Q: The target is a DUF721 domain-containing protein from an Acidobacteriota bacterium, possibly just one domain of it: MEPLSGVLFSLYRGSPQYGDWVVASLGAAWPGIVGERLAAECRPIRFRQSELVIAARDLGWAEALRGMKPRLLEKLRAATAGAVADLSVVVGGAGGGVP

The starting minibinder is: SFHRGFSRIKIEAFVGYIRIMAADDLSPAETRRLLEELTDSFKAQAEALFREYGLEKEFERLRRRLDRARRAA

Where do they meet?

A: The site is largely helical and nonpolar, including the target's L4, L8, F9, W21, A28, A29, I33 and A79, with loop residues such as L11 and Y12. The binder's first helix supplies most contacts. Every effect reported here rests on a computed assessment of a modelled interface, so neither structures nor outcomes are measured. Each round makes one swap in the parent, the best binder so far.

Q: The binder's A69, in helix 3, rests against the target's E2. Is predicted binding gained or reduced with A69→E?

A: Greatly reduced, and the model cannot place the binder reliably. The new carboxylate probably repels that of E2.

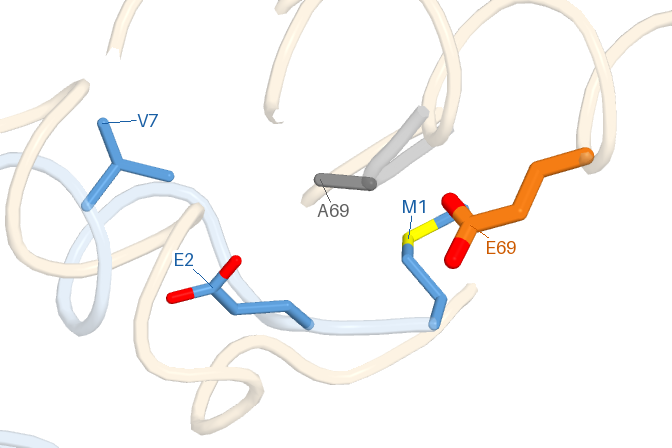
A69→E laid onto the parent's pose near M1, E2 and V7, with the old side chain gray, the new one orange and target residues blue. The close-ups each come from a single predicted structure, whose polar contacts are dashed; a bond that most other predictions lack is treated as absent in the text.

Q: I11, in the binder's first helix, packs against the target's W21 and S25. Judge I11→W: does modelled binding drop?

A: Yes, steeply, and no dependable pose emerges. An indole may be too bulky beside the target's own tryptophan.

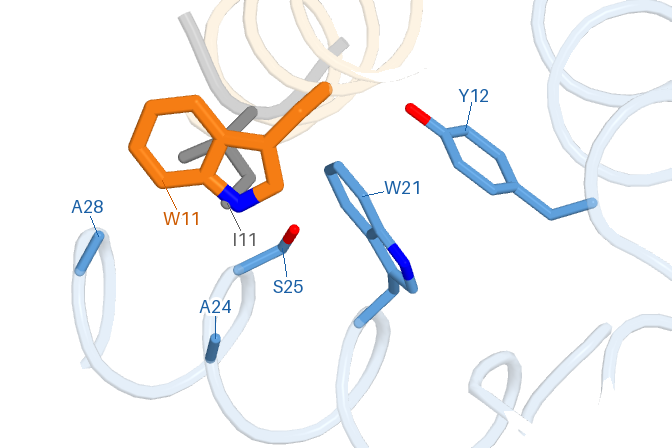
I11→W with the target's Y12, W21 and S25.

Q: Further along that helix, F14 nestles among the target's S5, F9, S25, L26, A29, I33 and A79. Should F14→L be considered a predicted downgrade?

A: Yes, a large one, with the binder's placement uncertain. Leucine is hydrophobic too, but presumably cannot fill this pocket as the flat phenyl ring does.

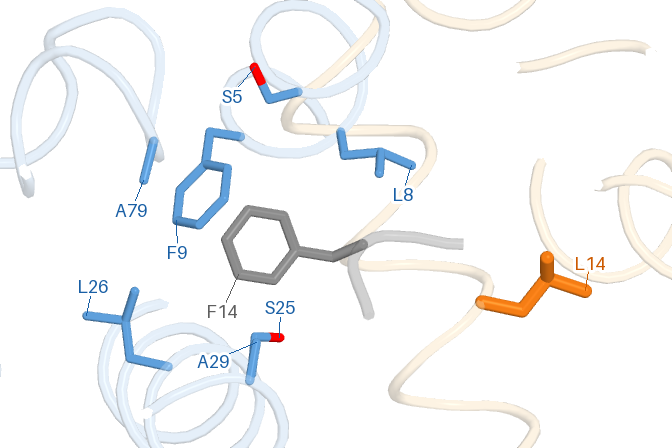
F14→L laid onto the parent's pose, near the target's F9, L26 and A29.

Q: The binder's neighboring V15 touches the target's A28. Is binding expected to rise or fall with V15→L?

A: It falls sharply, leaving no trustworthy pose. Alanine lets a helix approach closely, so there may be no room for a longer side chain.

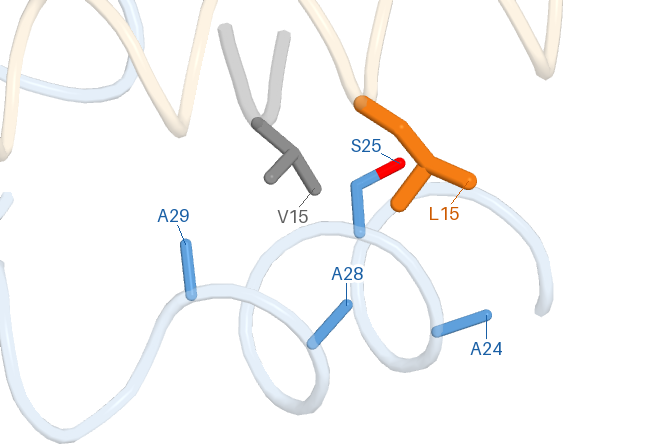
V15→L with the target's S25, A28 and A29.

Q: Back to F14, which contacts the target's F9, L26 and I33. With F14→K, does predicted binding drop?

A: Yes, heavily, and the model settles on no clear arrangement. Lysine gives up the ring and would bury a charge in greasy surroundings, both likely costs.

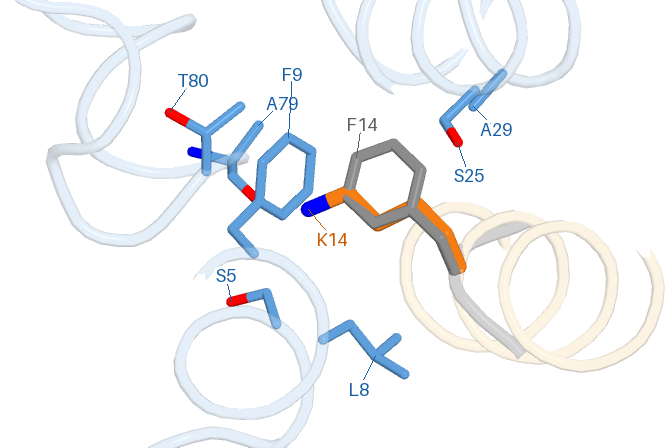
F14→K laid onto the parent's pose, near the target's L8, F9 and A79.

Q: F14→Y adds a hydroxyl to the ring in that same pocket. Is it a modelled step down from the parent?

A: Yes, a long one. The tyrosine packs against the target's L8, F9, W21, S25 and T80 and hydrogen-bonds to the backbone of A79 and T80. However, it no longer touches S5, L26, A29 or I33, and the binder's A73 leaves the target's M1. Accommodating the hydroxyl apparently shifts the ring, and hydrogen bonds do not repay the lost packing.

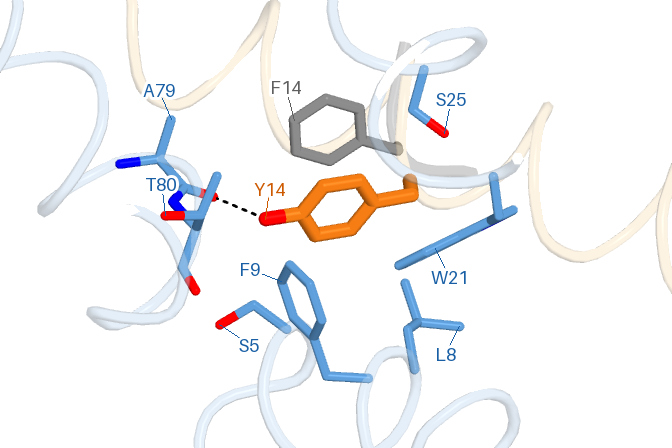
F14→Y with the target's F9, W21, A79 and T80.

Q: The binder's I18, also in helix 1, sits against the target's A29, G32, I33 and A79. Is predicted binding gained or lost with I18→M?

A: Much is lost, and the pose becomes unreliable. These mostly small residues may suit a compact branched side chain better than a long flexible one.

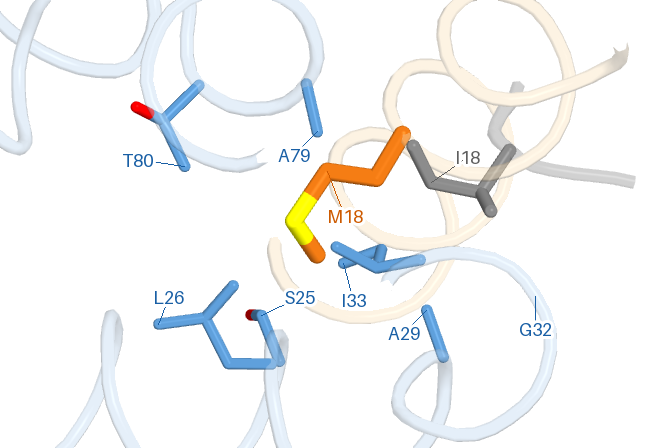
I18→M with the target's A29, G32, I33 and A79.

Q: Take V15 again, opposite the target's A28. Does computed binding drop with V15→W?

A: Yes, a great deal, without a convincing pose. Like leucine, tryptophan is larger than valine, which supports the idea of a tight gap.

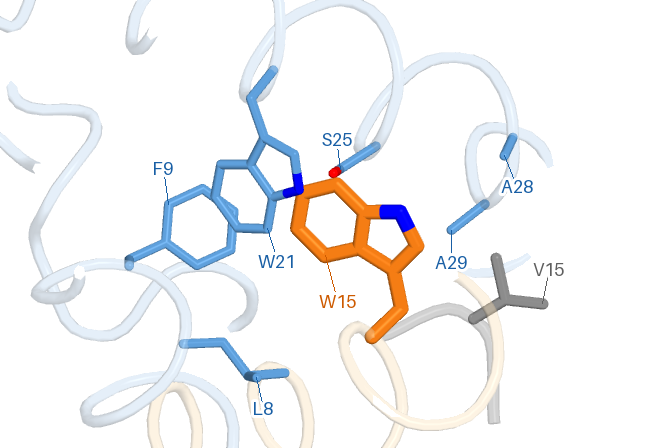
V15→W laid onto the parent's pose, near the target's S25, A28 and A29.

Q: I18→L keeps the size of the residue covering the target's A29, G32 and I33. Would the predictions call it a downgrade?

A: Yes, a severe one, with no secure placement. Leucine branches one carbon further out, so shape seems to matter beyond hydrophobicity.

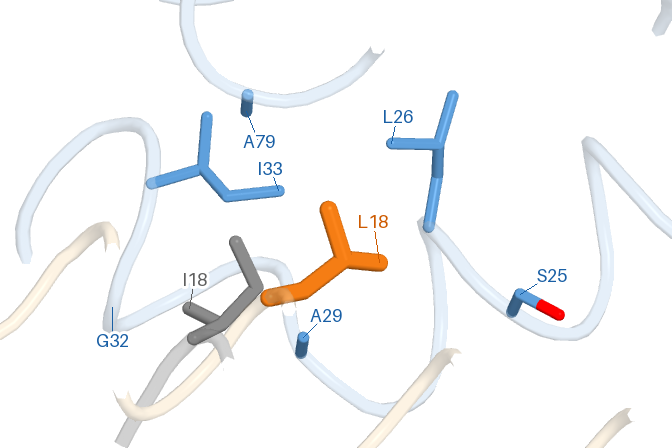
I18→L with the target's A29, G32 and I33.

Q: F14→I replaces the ring lying against the target's F9 and L26 with a branched chain. Which way does expected binding move?

A: Far down, and the model finds no firm pose. As with leucine, a smaller aliphatic group probably leaves the pocket underfilled.

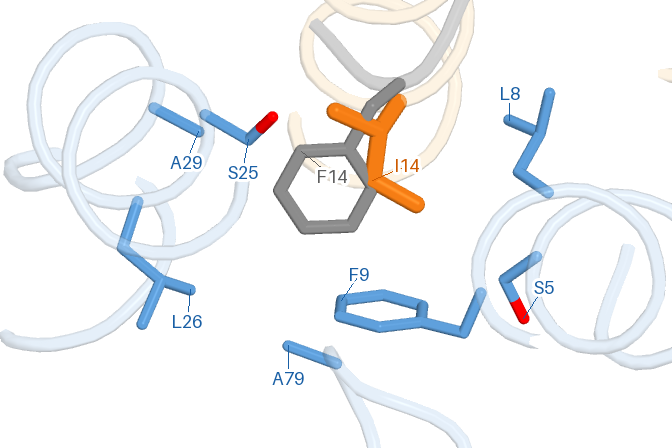
F14→I with the target's F9, L26 and A29.

Q: A22, in the binder's first helix, only grazes the target's G32. Judge A22→T: does predicted binding drop?

A: No, it climbs, and this variant becomes the parent. Threonine still just brushes G32, but elsewhere the binder's F2 now packs against the target's Y12, and the binder's K10 hydrogen-bonds to the backbone of the target's L11. The helix may settle a little differently, though the local contact doesn't explain the gain.

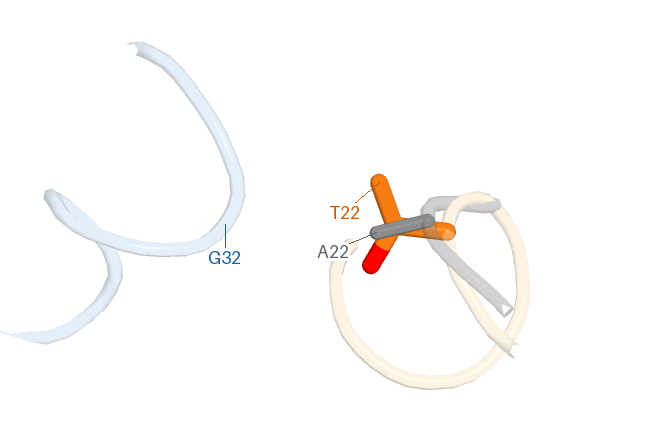
A22→T with the target's G32.

Q: The binder's D24 lies in a loop, without lasting target contact. Is D24→G a predicted downgrade?

A: No, essentially a lateral move, so the parent keeps D24. Glycine makes no consistent contact either, which may be why losing the charge matters little.

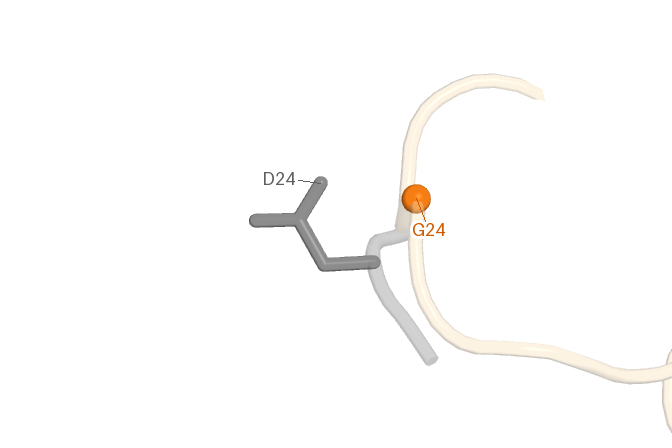
D24→G, with no target residue near enough to draw.

Q: T39, in the binder's second helix, hardly reaches the target's L4. Is modelled binding gained or reduced with T39→I?

A: Gained, and the swap joins A22→T in the new parent. Isoleucine packs against L4. It keeps threonine's branching while replacing the hydroxyl with a longer nonpolar arm, plausibly a better partner for leucine.

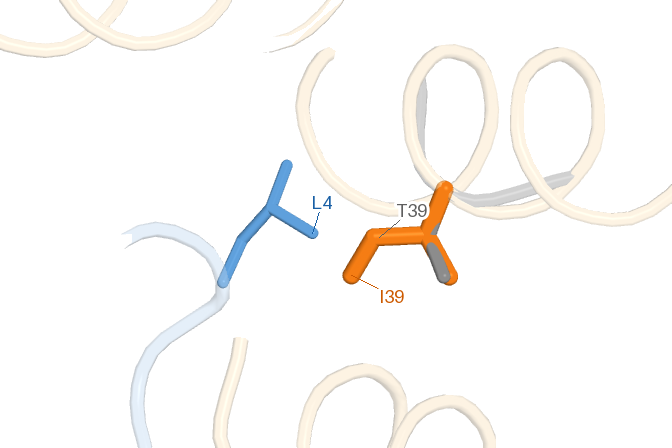
T39→I with the target's L4.

Q: In this parent, F14 contacts the target's F9, S25, L26, A29, I33 and A79. Does expected binding drop with F14→W?

A: Yes, drastically, and the pose is in doubt. The double ring is probably too large. With smaller, charged and hydroxylated replacements also faring badly, the pocket looks closely matched to phenylalanine.

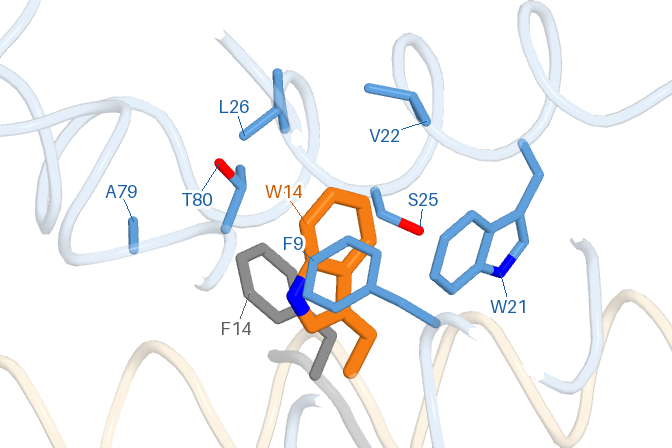
F14→W with the target's F9, W21, L26 and A79.

Q: The binder's R71, in helix 3, has no persistent contact with the target. Should R71→A count as a computed downgrade?

A: Yes, a major one. Alanine makes no stable contact either, so the contacts leave this result unexplained.

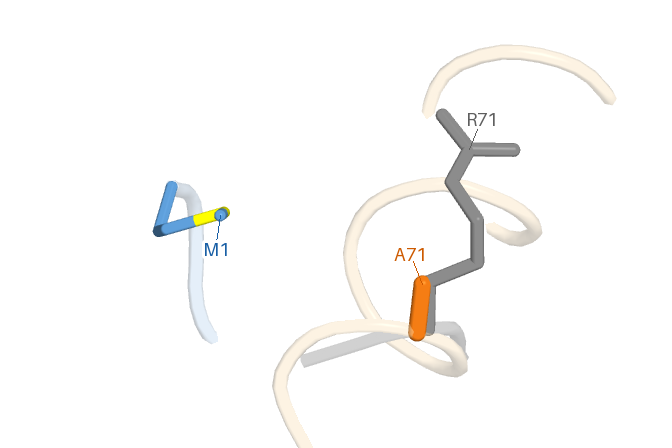
R71→A with the target's M1.

Q: I18→F puts a ring where isoleucine meets the target's A29, G32, I33 and A79. Is predicted binding strengthened or weakened?

A: Greatly weakened, with no credible pose. The ring may crowd this patch and, like methionine and leucine, lacks isoleucine's branch next to the backbone.

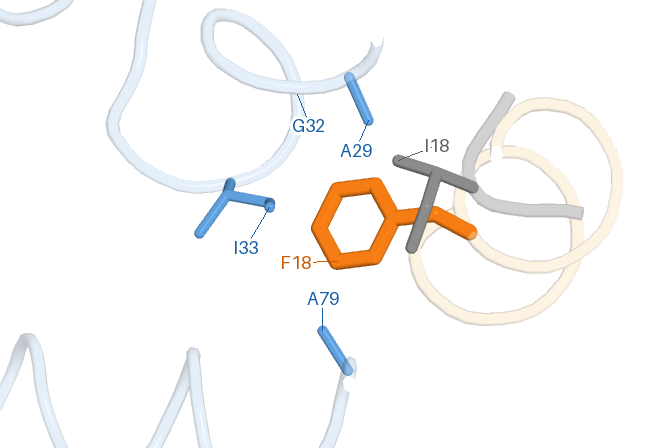
I18→F with the target's A29, G32, I33 and A79.

Q: The binder's K57, in helix 3, keeps no regular contact with the target. With K57→G, does modelled binding drop?

A: No, it holds about steady, and the parent stays as it is. Glycine also makes no lasting contact, so the position probably contributes little to the interface.

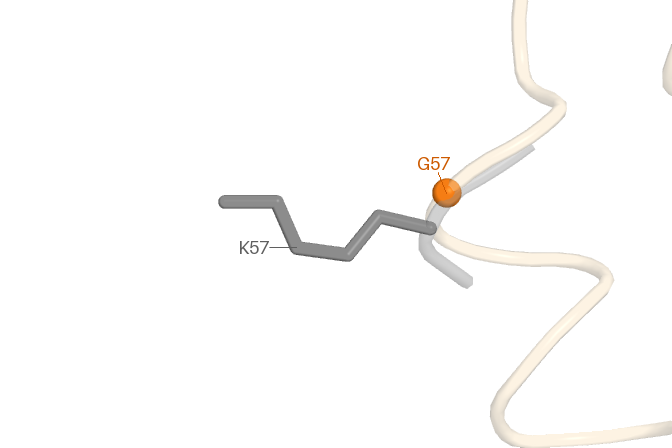
K57→G, with no target residue within drawing range.

Q: Y17, in the binder's first helix, packs against the target's L4 and S5. Is Y17→K expected to be a downgrade?

A: Yes, a big one, and the binder's position becomes uncertain. A thin, charged chain probably cannot replace the broad ring covering L4.

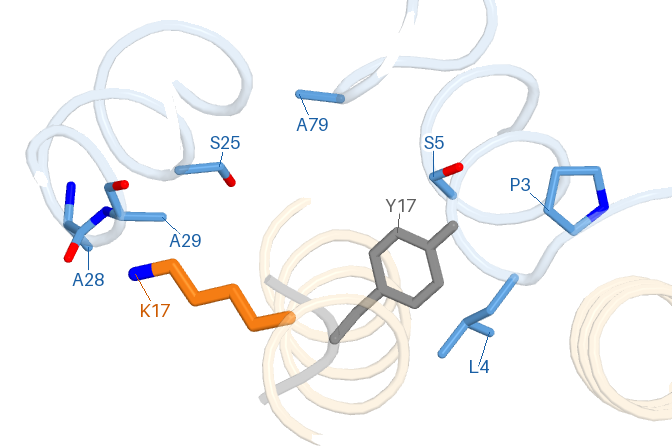
Y17→K laid onto the parent's pose, near the target's P3, L4 and S5.

Q: Which design is best overall?

A: The one carrying A22→T and T39→I. Its interface is confidently modelled, and its predicted binding is far better than the starting design's. Its sequence is: SFHRGFSRIKIEAFVGYIRIMTADDLSPAETRRLLEELIDSFKAQAEALFREYGLEKEFERLRRRLDRARRAA

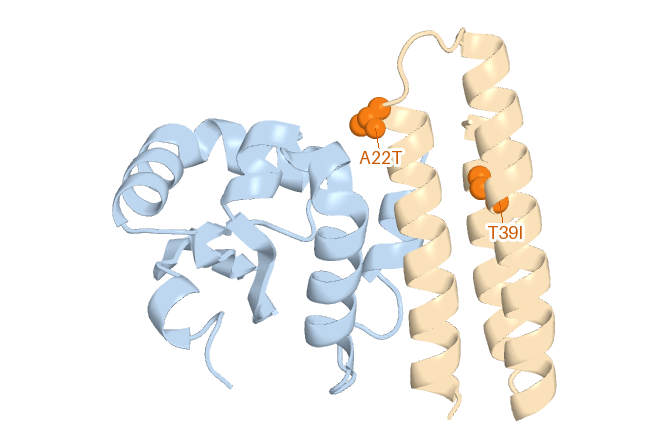
The final complex, with the target pale blue, the binder pale orange and the changed side chains as orange spheres.

Q: So what does this target want from a binder?

A: The predictions favor closely fitted nonpolar side chains along helix 1: phenylalanine at 14 in the pocket lined by the target's F9, L26 and I33; isoleucine at 11 against W21 and at 18 over A29 and G32; a small valine at 15 opposite A28; and tyrosine at 17 against L4. They also favor isoleucine at 39, again against L4, and threonine at 22, for less clear reasons.

Other modelled contacts go untested by swaps. The binder's F2, H3 and F6 meet the target's Y12; its K10, A13 and F42 meet the target's L8; and its R65 forms a salt bridge with the target's E2.

The predictions argue against extra bulk at binder positions 11 and 15, reshaping 14 or 18 even conservatively, lysine at 14 or 17, and an acid at 69 near the target's E2. Positions 24 and 57 tolerate glycine, but R71 is worth keeping, so a lack of contacts does not guarantee that a residue is free to change.